Scientist: The target is a CUB domain-containing protein from Euteleosteomorpha.

Target sequence: MSVFSIGSEFCFRNFTSPSGVIESPGFPDKYPHNLECSYIIITPPHMDVTLTFLTFDLENDPLLSGEGDCKYDWLDVWDGLPQVGPLIGRYCGTKIPPEIKSSSGLLSLSFHTDMAVAKDGFSARYNMTHKEVSDSK

Starting minibinder: MISKKELKRFKKVFPILSKYEEKLKNGEDLSEEEVAEVIKELAKNPAVLAMMVPAEHRIEIIELIGEVFNSKSPEAVKEFIKRFFKMIEEKEKQ

Folding the sequences together gives this model.
């Protein structure tokens, strides 16, 4: 019975800086198997956050699209906290996910890997910007 | 205020946290094995814990969870449990 619980690794990171880079564990080397990682970007109330993927290579069945149709490894992006806020998208494969914007104060990534072949993973940059732009001079 | 329905749901999802909160209330300490159990449970759904506290405490809970994973120390785990349940208790009294 305890044999079936062996192998999962967990990580949790939060990000409060105005900008930063989020990378899969081991980047730029291949990511570990059996991961469950959460990345929480905490955004001040008067700011928006933009997430831009620089690289992206997660294992998937070559016959699947890799957008919401992921079989082995995936990265979920949530507008809010994982499993709580709306899911913006589930990504895998080699197609770089689109740029993601959020105004809700929290933007989260959940990274899942299985026991199968690992790939180079991902790297993404986030930047916070003010929600309102004054036109007055 | 946390409802009785929310508390029952919490104990279903986070049984280890509930168990060791009771133990700490009784003045008992946690063994290394028990600390490891808490860390493993936190890793499953850390974000859900943040949603259970009043919104003004949410960032503090996220930071405490981060410290637990960064240090993996008994002190960080005990501090998280004590602060988390205190925040839930404060919400209930509103």
């Amino acid at each position: 019975m305890s044999v079936f619980s062996i192998g999962s690794e967990f990580c949790f990171r939060n990000f409060t800086s105005p900008s930063g880079v989020i990378e899969s564990p081991g980047f730029p080397d291949k990511y570990p198997h059996n991961l469950e990682c959460s990345y929480i970007i905490i955004t001040p109330p008067h700011m928006d956050v933009t997430l831009t993927f620089l690289t992206f290579d997660l294992e998937n069945d070559p016959l699947l699209s890799g957008e919401g149709d992921c079989k082995y490894d995936w990265l979920d992006v949530w507008d809010g906290l994982p499993q709580v806020g709306p899911l913006i998208g589930r990504y895998c494969g080699t197609k770089i996910p689109p740029e993601i914007k959020s105004s809700s104060g929290l933007l989260s990534l959940s990274f899942h890997t299985d026991m199968a072949v690992a790939k180079d993973g991902f790297s993404a940059r986030y930047n916070m910007t003010h929600k309102e732009v004054s036109d007055s001079k | 205020m946390i409802s009785k329905k929310e508390l029952k749901r919490f104990k279903k999802v986070f049984p280890i946290l509930s168990k060791y909160e009771e133990k700490l209330k009784n003045g008992e300490d946690l063994s290394e094995e028990e600390v490891a159990e808490v860390i493993k449970e936190l890793a499953k759904n850390p974000a859900v814990l943040a949603m259970m506290v009043p919104a003004e405490h949410r960032i503090e809970i996220i930071e405490l969870i981060g410290e637990v994973f960064n240090s993996k120390s008994p002190e960080a785990v005990k501090e998280f449990i004590k602060r988390f349940f205190k925040m839930i208790e404060e919400k209930e009294k509103q």

Colleague: All structures and outcomes here are computed, and none has been measured.

Scientist: The first variant changes the binder's alanine 47 to arginine. That alanine, in helix 2, rests against Leu81 and Pro82 in a target loop. How does it fare?

Colleague: It ranks worse than the starting design, which remains the template, our best so far. The binder can no longer be placed reliably. A long, charged side chain probably fits poorly against this nonpolar loop.

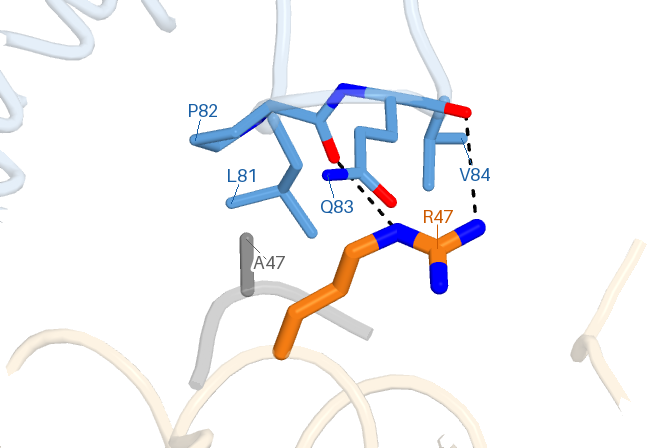
Alanine 47 to arginine near target Leu81, Pro82, Gln83 and Val84, with the old side chain gray, the new one orange and target residues blue. In every panel, a dashed line is a polar contact in that particular model; the text goes by what most predictions agree on, which may be fewer bonds.

Scientist: What about isoleucine 62 to arginine, in helix 3? The isoleucine contacts the target's Phe12, Asn14 and Ile42, with a backbone hydrogen bond to Asn14.

Colleague: Far worse, with no dependable binding arrangement. These target strands offer a largely hydrophobic surface, where burying a charge is likely to be costly.

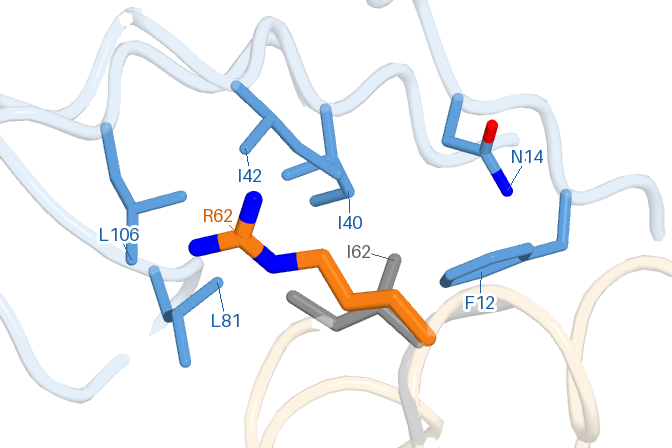
Isoleucine 62 to arginine, overlaid on the template's pose, with target Phe12, Asn14, Ile40 and Ile42.

Scientist: Next is lysine 40 to valine, in helix 2, where the lysine only grazes the target's Phe10.

Colleague: The ranking is about the same, so the template keeps lysine. Valine reaches the target's Ile6, but that small hydrophobic contact apparently adds little.

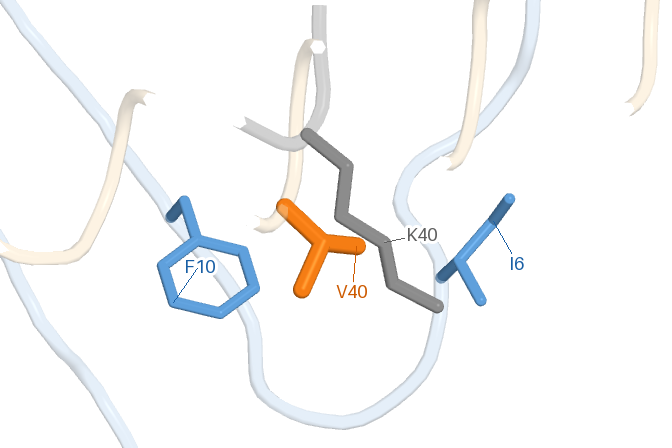
Lysine 40 to valine, beside target Ile6 and Phe10.

Scientist: And isoleucine 62 to serine, at the position facing the target's Phe12, Asn14 and Ile42?

Colleague: That ranks worse, and the binder's placement is uncertain. Serine is small and polar, so it presumably leaves bare the surface that isoleucine covers. Neither it nor arginine supplies a compact hydrocarbon side chain.

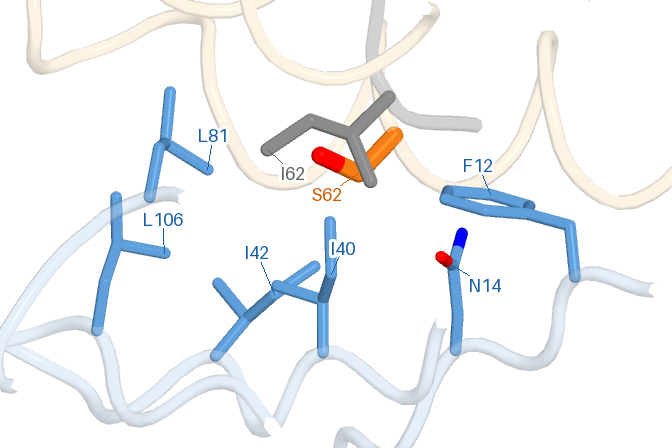
Isoleucine 62 to serine, among target Phe12, Asn14, Ile40 and Ile42.

Scientist: Suppose we change alanine 47 to glycine, removing the methyl group that meets the target's Leu81 and Pro82.

Colleague: This variant ranks far better and becomes the template. Gly47 merely brushes the target loop from Leu81 to Val84, but other binder residues gain contacts: Lys40 with Phe10, and both Ala50 and Ile62 with Leu81. Glycine usually costs a helix some stability, yet here it may let the helix settle closer to the target.

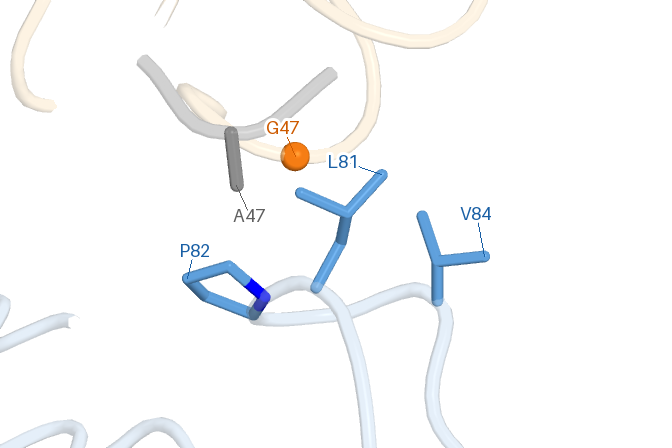
Alanine 47 to glycine, facing target Leu81, Pro82 and Val84.

Scientist: In helix 3, Gly66 lightly touches the target's Phe12 and Asn14. What does glycine 66 to isoleucine do?

Colleague: It ranks far worse, and the prediction finds no convincing way to dock it. The likely problem is space: a branched side chain could hold the helix away from the target strand.

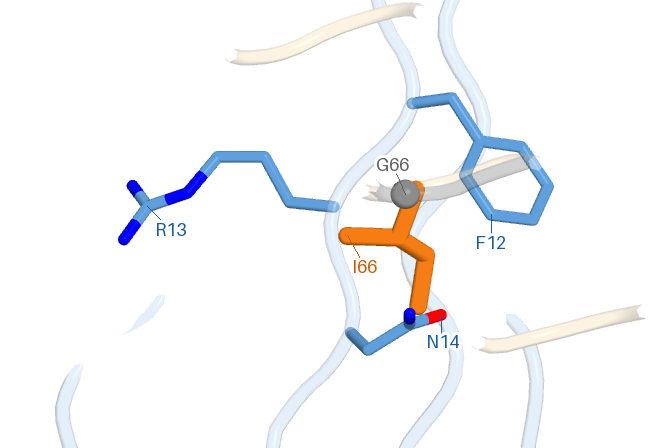
Glycine 66 to isoleucine, overlaid on the template's pose, with target Phe12, Arg13 and Asn14.

Scientist: How about isoleucine 59 to valine? That helix 3 residue leans on the target's Ile42.

Colleague: There is essentially no change in rank, and isoleucine stays. Valine maintains the Ile42 contact, which suggests that a branched hydrophobic residue one carbon shorter is enough.

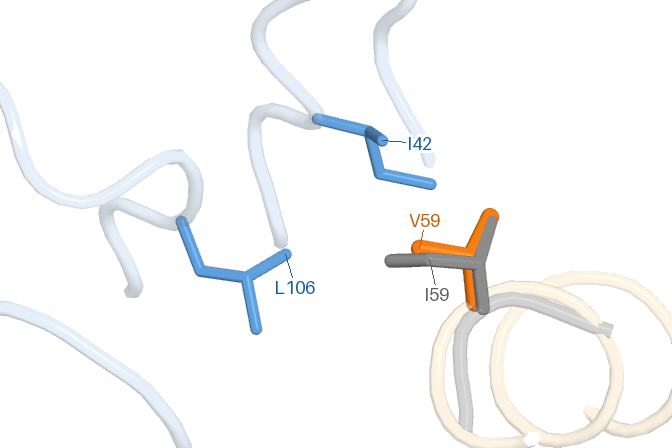
Isoleucine 59 to valine, near target Ile42 and Leu106.

Scientist: Now alanine 43 to glutamate, in helix 2, where the alanine lies against the target's Phe10.

Colleague: The result is far worse. Glutamate still meets Phe10, but the binder's Lys40, Ala50 and Phe69 lose their contacts with Phe10, Leu81 and Cys11, respectively. A larger, charged group beside the aromatic ring seems to disturb the fit across both helices.

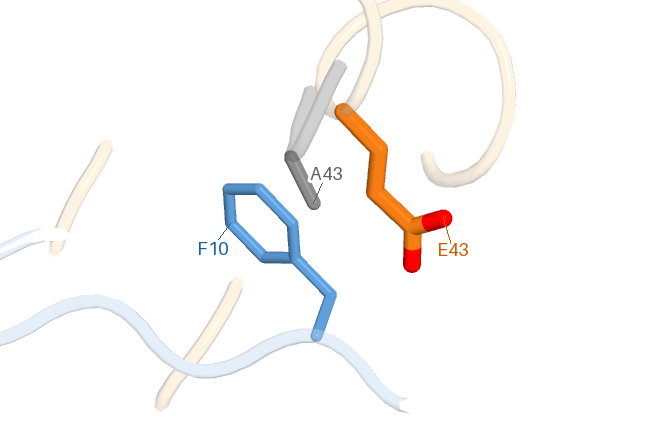
Alanine 43 to glutamate, against target Phe10.

Scientist: Take glycine 47 to tryptophan. The glycine just skims the target loop from Leu81 to Val84.

Colleague: It ranks far worse. Tryptophan reaches the target's Phe12, Ser38, Ile40, Leu81 and Pro82, but the binder shifts. Its Ala50 and Met51 come off Leu81, and its Lys40 comes off Phe10. Together with arginine, this suggests that bulk here obstructs the neighbors, however many contacts it makes itself.

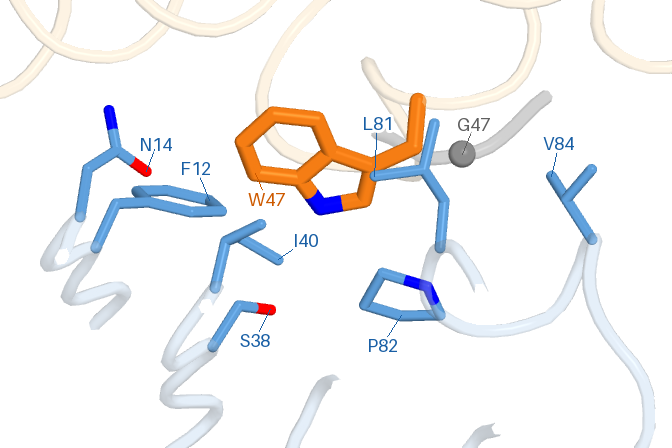
Glycine 47 to tryptophan, with target Phe12, Ser38, Ile40, Leu81 and Pro82.

Scientist: What happens with alanine 43 to leucine, again where the alanine meets the target's Phe10?

Colleague: This one also ranks far worse. Leucine touches both Phe10 and Phe12 on the target, and the binder's Lys44 gains a contact with Phe10. Those gains don't explain the drop, though the site may be too tight for a larger residue, even a hydrophobic one.

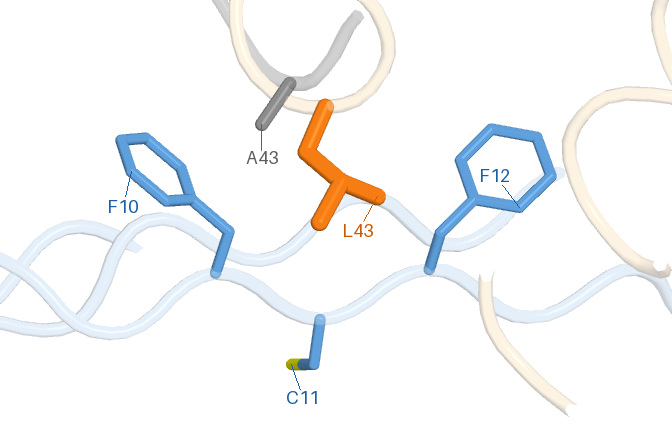
Alanine 43 to leucine, beside target Phe10, Cys11 and Phe12.

Scientist: And alanine 43 to proline, at that same contact with the target's Phe10?

Colleague: Far worse again. Proline hardly reaches Phe10. The binder's Lys44 picks up that ring, but its Lys40 loses it, while its Ile62 leaves Leu106 and its Phe69 leaves Cys11. Proline lacks the amide hydrogen used in helical hydrogen bonding and may distort helix 2. Alanine's small size and helical preference seem to suit this spot.

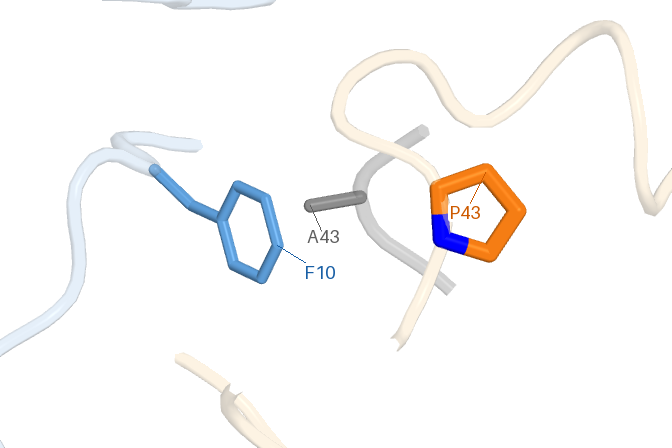
Alanine 43 to proline, next to target Phe10.

Scientist: Further along helix 2, Pro46 sits against the target's Phe12. How does proline 46 to lysine compare?

Colleague: It falls far below the template. Lysine keeps Phe12, adds the target's Pro82 and Ser38, and hydrogen-bonds to that serine, while the binder's Lys40 loses Phe10. The new bond may not repay the cost of drawing a charged group out of water into mostly nonpolar surroundings.

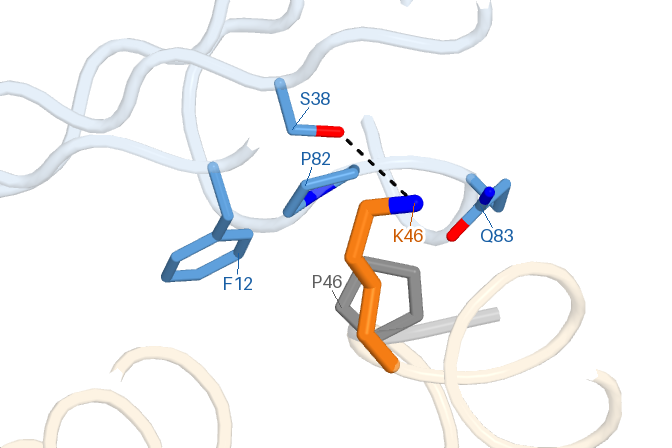
Proline 46 to lysine, with target Phe12, Ser38, Pro82 and Gln83.

Scientist: What about proline 46 to valine, at the same place over the target's Phe12?

Colleague: That ranks better, and it is the new template. Valine contacts both Phe12 and Pro82 of the target. Elsewhere, the binder's Glu6 gains Val84, its Lys44 gains Phe10, and its Ile62 gains a nonbonded contact with Asn14 while giving up Leu81. A compact hydrophobic side chain plausibly bridges strand and loop without the charge that lysine brings.

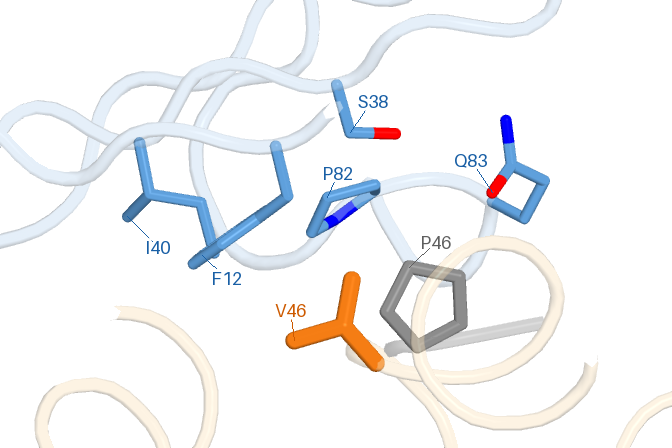
Proline 46 to valine, with target Phe12, Ser38, Ile40 and Pro82.

Scientist: Ile65, in the binder's helix 3, also touches the target's Phe12. What does isoleucine 65 to glutamine give?

Colleague: A far worse ranking. Glutamine remains against Phe12, but three recently gained contacts disappear: binder Glu6 with Val84, Lys44 with Phe10, and Val46 with Pro82. A flexible polar amide is probably a poorer partner for the ring, and may loosen the surrounding fit.

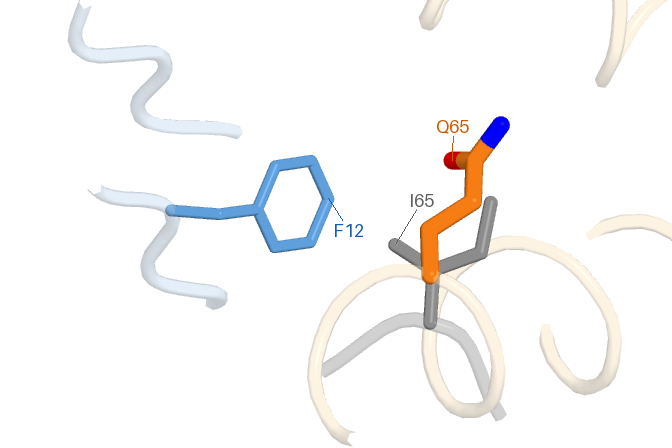
Isoleucine 65 to glutamine, against target Phe12.

Scientist: Then there is lysine 72 to arginine, in a binder loop. The lysine has no consistent contact with the target.

Colleague: The variant ranks better, so the template now carries Arg72 along with Val46 and Gly47. Arginine hydrogen-bonds to the target backbone at Ile6, Gly7 and Phe10. The charge is unchanged, so the gain likely comes from the flat guanidinium group, which can donate to several carbonyl oxygens at once.

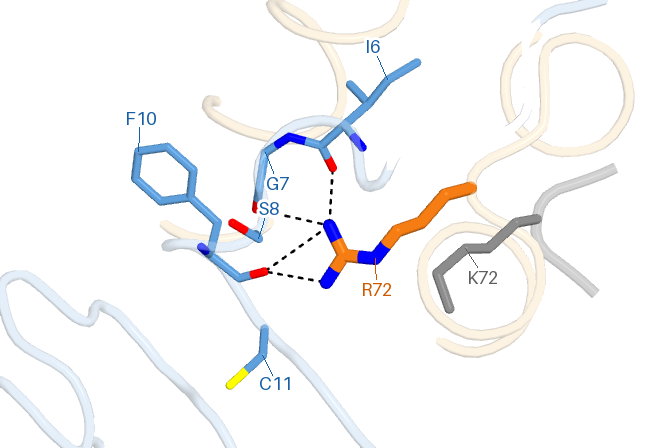
Lysine 72 to arginine, near target Ile6, Gly7, Ser8 and Phe10.

Scientist: How does isoleucine 62 to serine fare on this template? The isoleucine now contacts the target's Phe12, Asn14, Ile40 and Ile42.

Colleague: It ranks far worse, and once more the binder has no reliable placement. The gains elsewhere don't compensate, which suggests that this hydrophobic contact remains central.

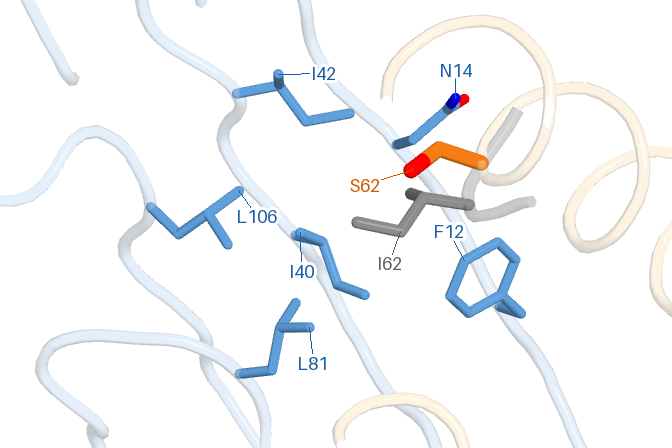
Isoleucine 62 to serine, facing target Phe12, Asn14, Ile40 and Ile42.

Scientist: Consider lysine 44 to valine, in helix 2. In the current template, the lysine makes only glancing contact with the target's Gln83.

Colleague: It ranks worse. Valine likewise just grazes Gln83. The binder's Met51 regains Leu81, but its Glu6 loses Val84 and its Arg72 loses the hydrogen bond to Gly7. The local contact offers no explanation, although valine's weaker helical preference could contribute.

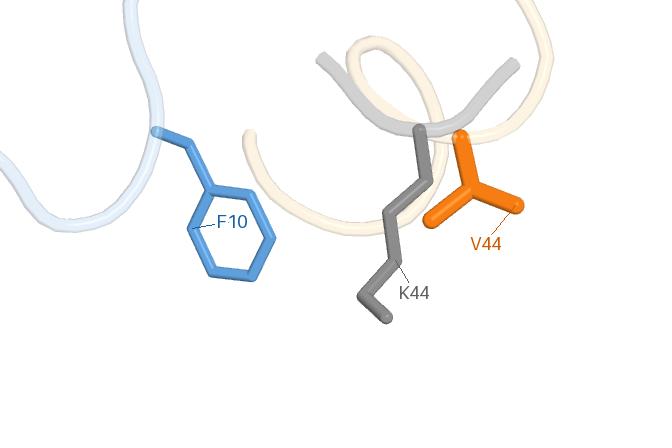
Lysine 44 to valine, shown with target Phe10.

Scientist: And glycine 66 to asparagine, where the glycine lies lightly against the target's Phe12 and Asn14?

Colleague: That comes out far worse. Asparagine presses against both and hydrogen-bonds to Asn14, while the binder's Arg72 loses its bond to Gly7. Polar and hydrophobic replacements both lower the ranking, so the position probably has little room for a side chain.

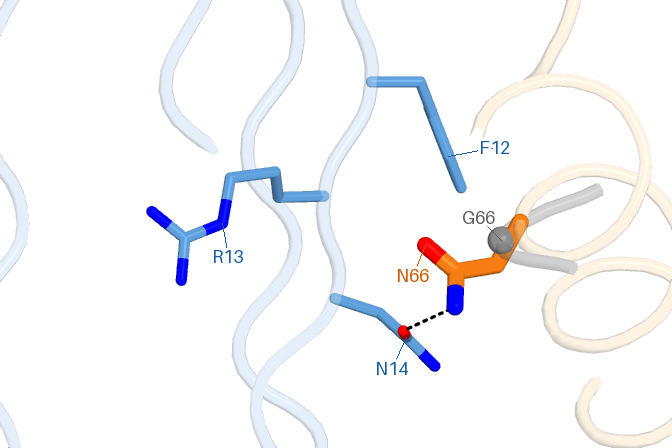
Glycine 66 to asparagine, with target Phe12, Arg13 and Asn14.

Scientist: Which design is best overall?

Colleague: The one with three substitutions: alanine 47 to glycine, proline 46 to valine and lysine 72 to arginine. It ranks far better than the start, and its interface is predicted with confidence.

Final minibinder: MISKKELKRFKKVFPILSKYEEKLKNGEDLSEEEVAEVIKELAKNVGVLAMMVPAEHRIEIIELIGEVFNSRSPEAVKEFIKRFFKMIEEKEKQ

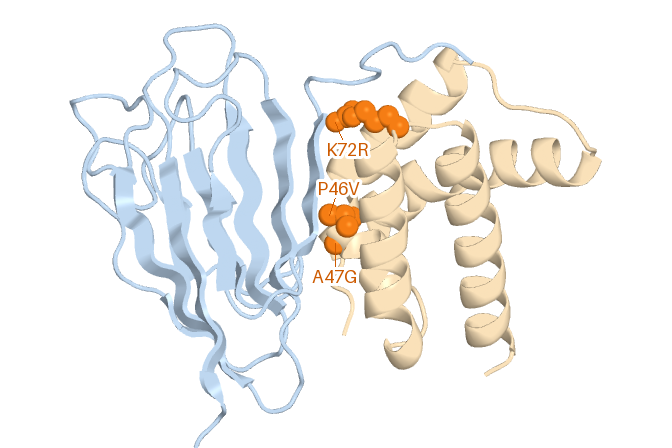
The final complex, with the target pale blue, the binder pale orange and the side chains that differ from the start as orange spheres.

Scientist: So what does this target want from a binder?

Colleague: The predictions favor close hydrophobic cover over the target's Phe10, Phe12, Ile40 and Ile42. The binder's Val46, Ile62, Ile65 and Phe69 surround Phe12, Ala43 fits against Phe10, and either isoleucine or valine at 59 covers Ile42. On the target's Leu81 to Val84 loop, the binder's Val46 meets Pro82, Ala50 meets Leu81, and Met51 and Glu6 meet Val84, though the last three positions and Phe69 are untested.

They also favor glycine at binder positions 47 and 66, apparently to allow a close approach, and arginine at 72 to hydrogen-bond with the target backbone. Lysine is preferred to valine at 44, while 40 accepts either. Avoid bulk at 43, 47 and 66, proline at 43, and polar or charged residues at 46, 62 and 65. Extra contacts from a single side chain do not guarantee stronger predicted binding, because the rest of the interface still has to fit.